The binder covers a mostly helical surface of its target, a response regulator receiver domain-containing protein from Mucilaginibacter. Leucine, isoleucine and aromatic side chains lie there among charged ones.

Target sequence: MPTTILFIEDNTDIRENTTELLELEGYQVITADNGTDGISMAKLHHPNLIISDVVMRGMDGFEVFELLLLDHNTRDIPFIFTSAMSERSHMEKALSIGYCNYLVKPYDDKDLFLIIEKVLGFPR

Starting binder: STEAFIAALKQAVMQAKGNPELGDRTAAVLEKAIEARRAGELEVSGELRRQVERVVRESQEFHRRMHQ

Here is the predicted structure of the unmutated complex.
Amino acid sequence: MPTTILFIEDNTDIRENTTELLELEGYQVITADNGTDGISMAKLHHPNLIISDVVMRGMDGFEVFELLLLDHNTRDIPFIFTSAMSERSHMEKALSIGYCNYLVKPYDDKDLFLIIEKVLGFPR
Amino acid sequence: STEAFIAALKQAVMQAKGNPELGDRTAAVLEKAIEARRAGELEVSGELRRQVERVVRESQEFHRRMHQ
């Protein structure tokens, strides 16, 4: 069974391009273009990992994370935030809870694969 | 502050991974703190603050035992 990643990203080009990249690397990818749909997909599909943009219209990535933590069925799914450097207050918020699964845009393909492997506990 | 407690509670829920009873109790306290933030409360006080401090301490202790 391939590792399943839920990728939450409201920009269509980024969502499609990153999905293709992850699929080429061997991951199964499920997508959502907003936070509310992302939570529904997490509950329905039980992915091995969630990657979410922080800044999105409506529900932001921190709220997605908070709501997933409340439900025992989703609280243990590893979660990676992605965010632009200009959103430094969000990075500080994640670091204040000791959460090191944060990827700053722009990132290259290797940085993405390395953090995924780290979070999933794959030996490299 | 309420935000500081919410940040600590998020970490505590993650630290309780592998202990469903503690995870559920910690998540319940997190939900109450989120409700307080939604109500505009800048500080957490009284019984809620004590609940926060207890579940955060218990989760840190559990995490430490499981990862030593």

All structures and outcomes here are computed, with no affinity measurement behind them. Substitutions are always in the binder, and the starting sequence is the first working design.

## Candidate 1: K10R

With K10R, the complex is predicted to be about as stable as before. In the binder's first helix, either side chain lies against target F65, E66 and L69 and forms a salt bridge with E66. Arginine preserves lysine's reach and charge, which probably explains the tie. It is not kept.

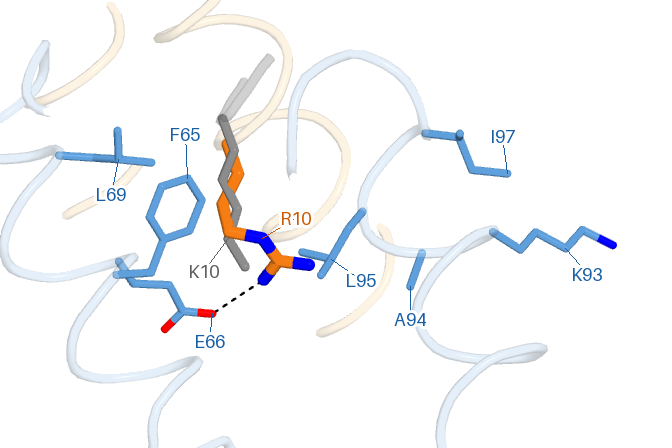
K10R beside target F65, E66 and L69, with the old side chain gray, the new one orange and target residues blue. Throughout, dashed lines are the polar contacts of just the one model drawn; the text goes by what most predictions agree on, which may be fewer bonds.

## Candidate 2: A27S and R37D

The A27S, R37D variant is a worse predicted binder than the working design. Both sites are in the second helix. S27 retains alanine's contact with target L70 and adds a hydrogen bond to the backbone of target L69. D37 loses arginine's salt bridge with target E66 and brings a like charge toward it. That reversal is a plausible cause, though not isolated here.

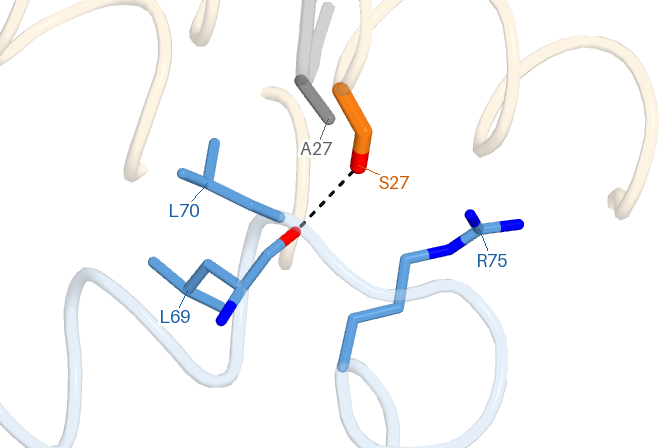
A27S with target L69, L70 and R75.

## Candidate 3: K10E and M14E

With K10E and M14E in place, predicted engagement of the target is far worse. No reliable binding arrangement emerges. In the first helix, K10 pairs with target E66, while M14 rests on target F65 and Y99. The glutamates would put one negative charge beside an acid and another against aromatic rings, and either could be responsible.

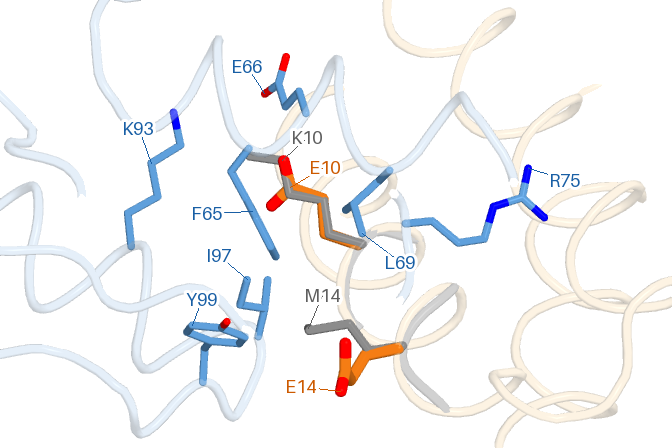
K10E and M14E laid onto the earlier design's pose, near target F65, E66 and Y99.

## Candidate 4: A7R

If the binder acquires A7R, the complex is expected to be about as stable as before. Alanine in the first helix sits against target I97, whereas arginine only grazes target S96 and I97. The extra length appears to buy nothing, and A7 stays.

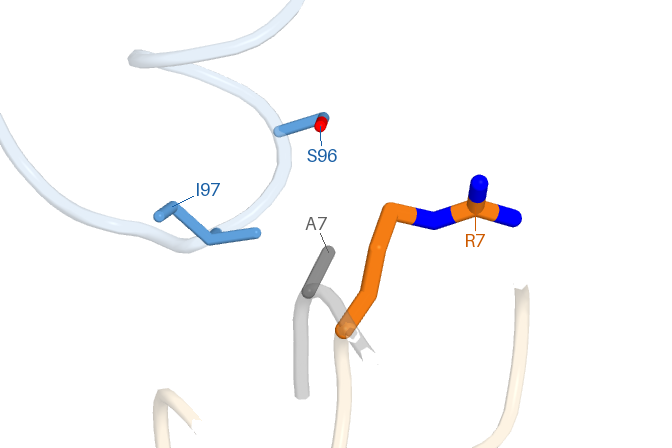
A7R with target S96 and I97.

## Candidate 5: G23F

The G23F variant is predicted to bind far worse than the working design. G23, in the second helix, hydrogen-bonds through its backbone to target R75, and the variant cannot be placed with confidence. Glycine allows a close approach that a phenyl ring probably obstructs.

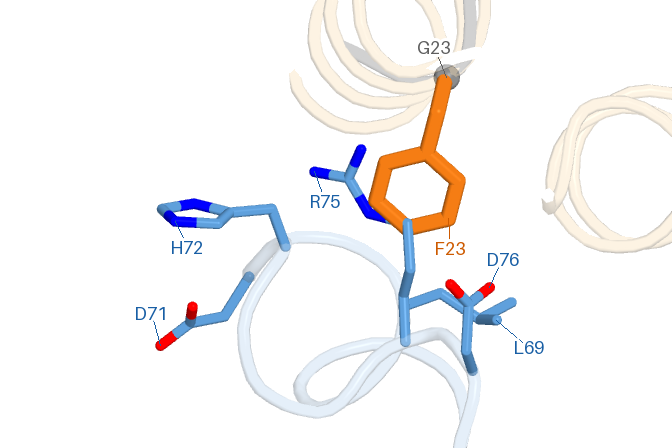
G23F laid onto the earlier design's pose, near target L69, H72 and R75.

## Candidate 6: Q11W and K17F

With Q11W and K17F, modelled engagement of the target is worse. Q11, in the first helix, lies against target I97, which tryptophan hardly reaches. In the following loop, F17 contacts target R75 and D76, where lysine contacts only D76. Removing a positive charge near that aspartate may hurt, but the two effects cannot be separated.

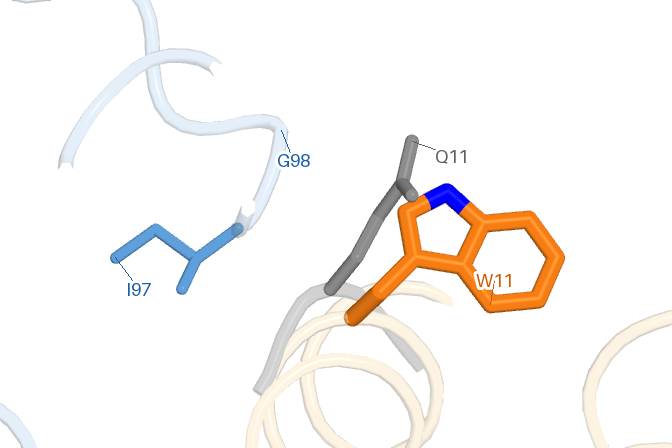
Q11W with target I97 and G98.

## Candidate 7: Q11Y

Given Q11Y, the complex should be about as stable as before, by prediction. Tyrosine keeps glutamine's contact with target I97 and extends to target G98. An aromatic ring evidently fits here without adding a benefit, so Q11 stays.

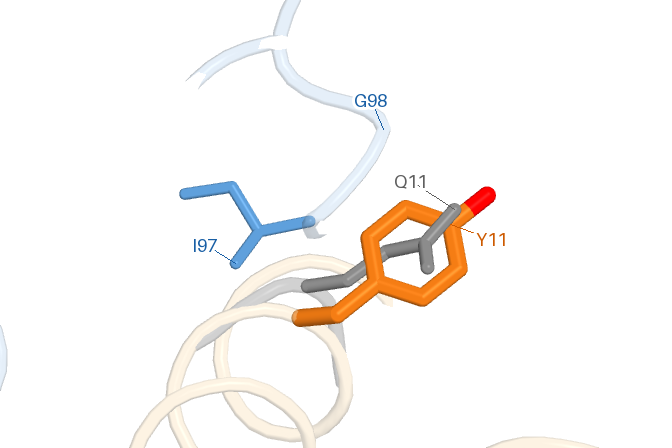
Q11Y with target I97 and G98.

## Candidate 8: A7L and Q11R

The A7L, Q11R variant is a better predicted binder than the working design. L7 contacts target I97, as alanine does. R11 goes beyond glutamine's packing on I97, hydrogen-bonding to the backbone of target S96 and I97 and lying against target Y99. Binder Q15 also gains a hydrogen bond to Y99.

Arginine suits exposed backbone carbonyls at the end of a helix, although its contribution is not separated from leucine's. Both substitutions enter the working design.

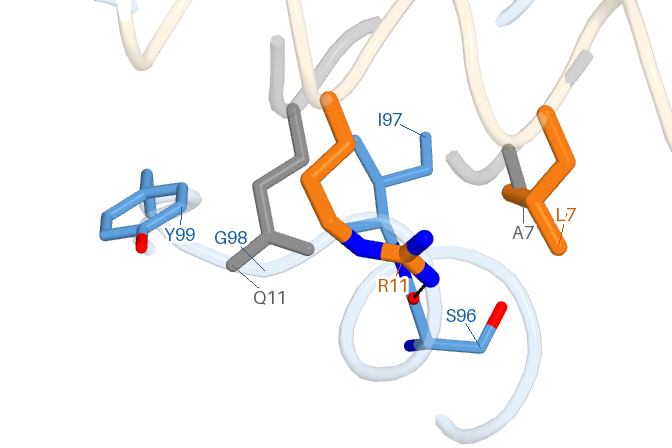
Q11R and A7L with target S96, I97, G98 and Y99.

## Candidate 9: Q15E

With Q15E in place, the target is predicted to be engaged better than by the working design. Both residues, late in the first helix, touch and hydrogen-bond to target Y99, so the contacts alone do not explain the gain. A carboxylate may be the stronger acceptor for the tyrosine hydroxyl. E15 is carried forward.

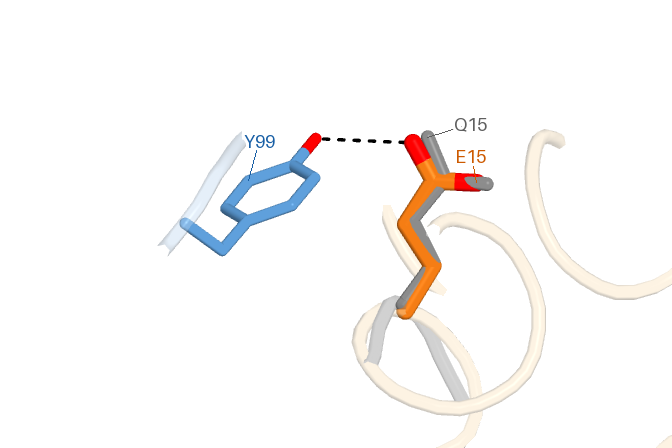
Q15E with target Y99.

## Candidate 10: P20E and I34K

Adding P20E and I34K makes the modelled complex far less stable. No dependable placement is found. P20, at the start of the second helix, only brushes target R75, while I34 lies against target E66 and L70. Lysine may disrupt that packing, or losing proline may alter the start of the helix.

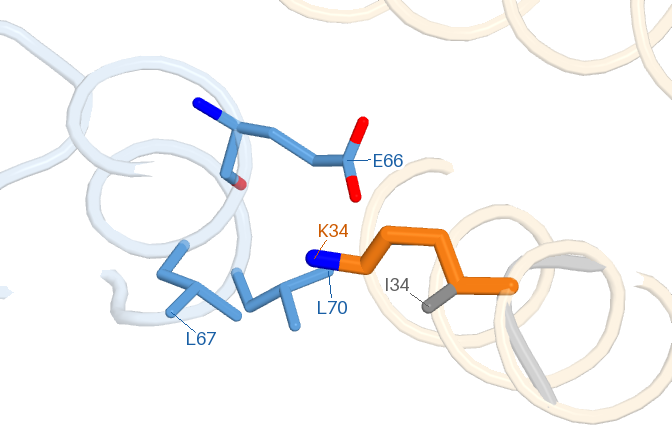
I34K laid onto the earlier design's pose, near target E66, L67 and L70.

## Candidate 11: D24P

The D24P variant is a far worse computed binder than the working design. D24, in the second helix, forms a salt bridge with target R75, and with proline the binding arrangement becomes uncertain. Proline removes both the charge and a backbone hydrogen-bond donor, so helix distortion may matter alongside the lost bridge.

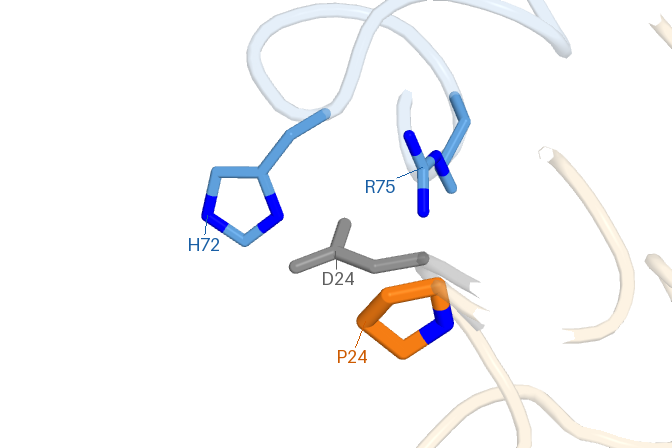
D24P with target H72 and R75.

## Candidate 12: R11Q and E15K

With R11Q and E15K, predicted engagement is worse than for the working design. Q11 still hydrogen-bonds to the backbone of target S96 and touches target I97, but lacks arginine's bond to the I97 backbone and its contact with target Y99. K15 makes no lasting target contact, giving up glutamate's hydrogen bond to Y99. Both changes retreat from the same tyrosine, which likely accounts for the decline.

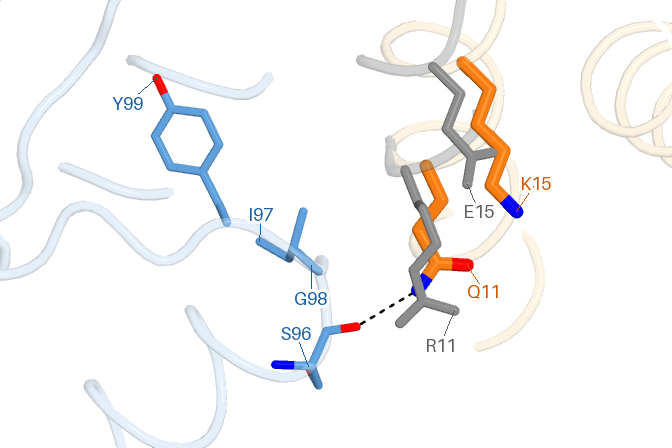
R11Q and E15K with target S96, I97 and Y99.

## Candidate 13: K10W and R37K

If the binder takes K10W and R37K, the complex is expected to be about as stable as before. W10 keeps lysine's contacts with target E66, L69 and I97, adds target F62, F65 and K93, and trades the E66 salt bridge for a hydrogen bond. K37 loses arginine's bridge to E66 and has no steady partner.

Broader packing may offset these losses. Neither bridge appears indispensable, and neither substitution is kept.

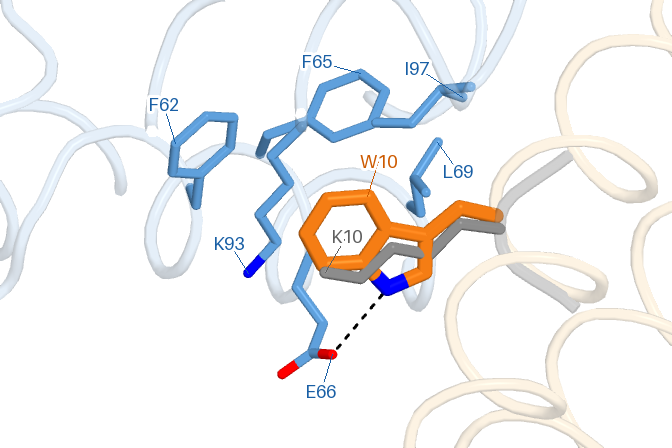
K10W with target F62, F65, E66, L69, K93 and I97.

## Candidate 14: L7A and E15K

The L7A, E15K variant is predicted to bind worse than the working design. L7 now only skims target S96 and I97, and alanine just skims I97. K15 again abandons target Y99, and binder R11 and H63 lose contact with that ring too. E15K is shared with candidate 12, making it the likelier cause, though it is never tested alone.

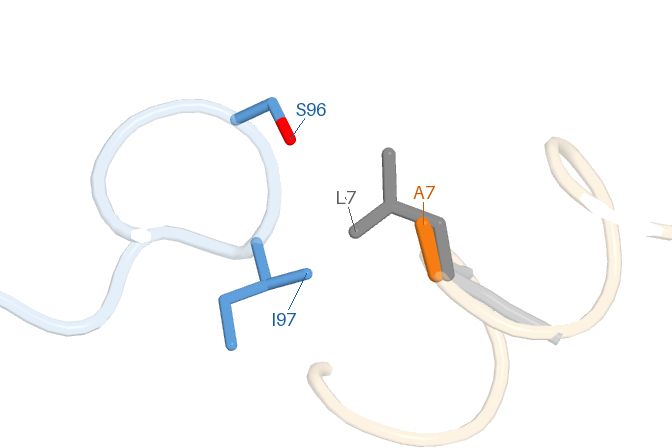
L7A with target S96 and I97.

## Candidate 15: V13D

With V13D in place, modelled engagement is far worse. V13, in the first helix, nestles against target L69 and R75, and the variant has no convincing placement. Despite the nearby arginine, burying a carboxylate against leucine probably costs too much.

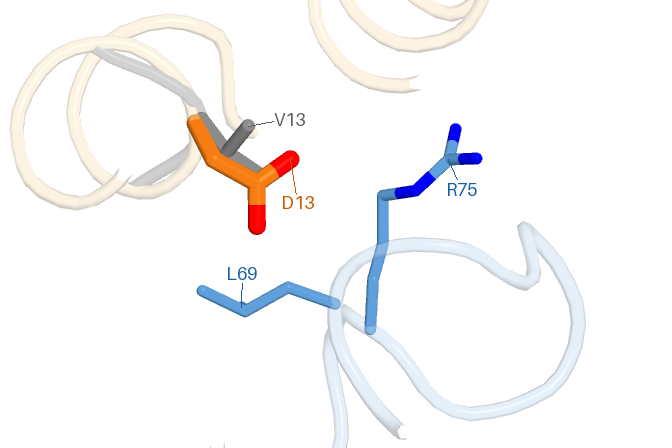
V13D laid onto the earlier design's pose, near target L69 and R75.

## Candidate 16: R37E

R37E leaves the predicted complex far less stable. Arginine's salt bridge with target E66 disappears, and glutamate finds no steady contact. Lysine also loses this bridge in candidate 13, without a net penalty, whereas both candidates with an acid here decline. Repulsion from the target's acidic surface therefore seems to matter beyond the missing bridge.

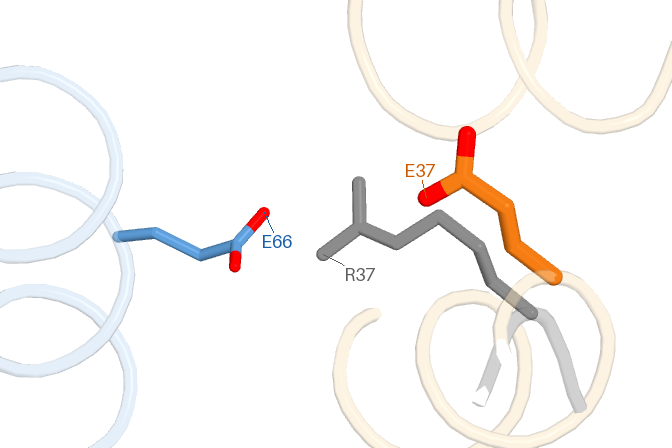
R37E with target E66.

## Candidate 17: R11T and L30K

The R11T, L30K variant is a far worse predicted binder than the working design. Its position on the target is unresolved. Threonine is probably too short for arginine's bonds to the backbone of target S96 and I97. In the second helix, lysine puts a charge where L30 meets target L69 and L70. Since glutamine and tyrosine are accommodated at position 11, L30K is the stronger suspect, but it is not isolated.

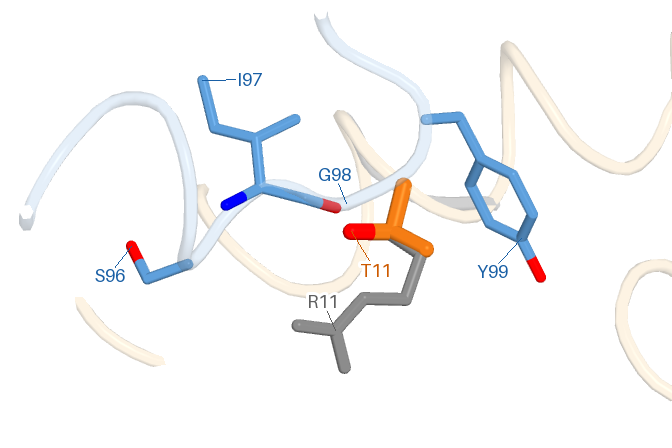
R11T laid onto the earlier design's pose, near target S96, I97 and Y99.

## Candidate 18: L7T and K10T

With L7T and K10T in place, predicted engagement is better than for the working design. T7 settles against target S96 and I97, which leucine only grazes. T10 gives up lysine's salt bridge with target E66, keeps target L69 and I97, and adds target F65. Nearby, binder I6 now contacts E66, and binder E3 pairs with target K93 while also approaching the like-charged E66.

Smaller side chains may let the first helix seat more closely, though neither can be credited alone. Both are kept.

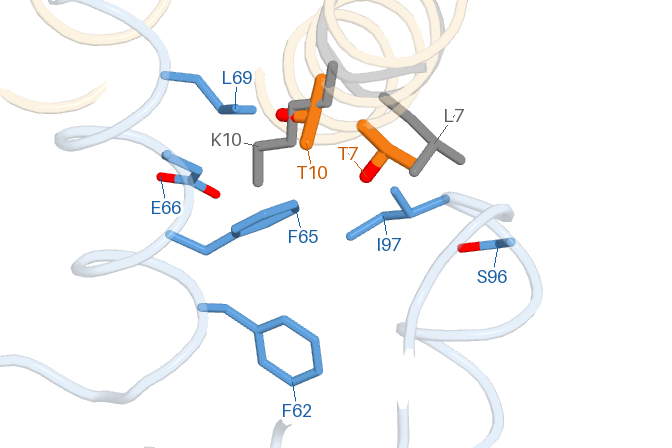
K10T and L7T with target F65, E66, L69, S96 and I97.

## What the target wants

The best design is candidate 18, which carries A7T, K10T, Q11R and Q15E relative to the start. It is predicted to bind far better than the starting sequence, with a confidently modelled interface.

Final binder: STEAFITALTRAVMEAKGNPELGDRTAAVLEKAIEARRAGELEVSGELRRQVERVVRESQEFHRRMHQ

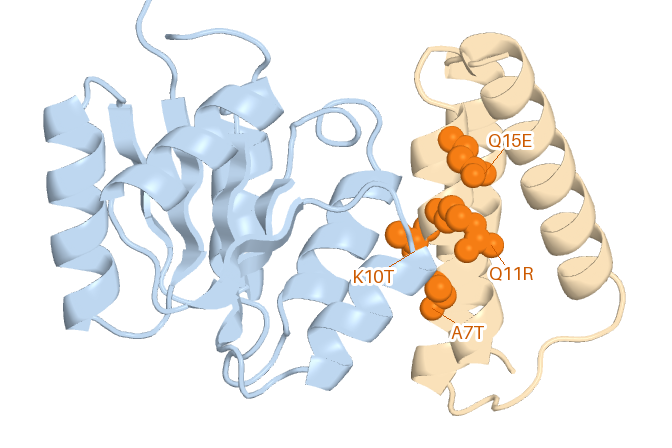
The whole final complex, with the target pale blue, the binder pale orange and side chains that differ from the start as orange spheres.

In the binder's first helix, the predictions favor compact threonines together at 7 and 10, facing target F65, L69, S96 and I97. They favor arginine at 11 for the target backbone around S96, glutamate at 15 for target Y99, and nonpolar V13 and M14 against target L69, F65 and Y99.

In the second helix, they favor keeping glycine at 23, aspartate at 24 opposite target R75, and a positive charge at 37 near target E66. Binder A27, L30, E31 and I34 cover target L70, and binder R38 pairs with target E63.

The predictions argue against bulk at 23, proline at 24 and acids at 13 or 37. From paired substitutions only, they also caution against an acid at 10 or 14 and lysine at 15, 30 or 34. Larger side chains that merely add contacts bring no predicted gain.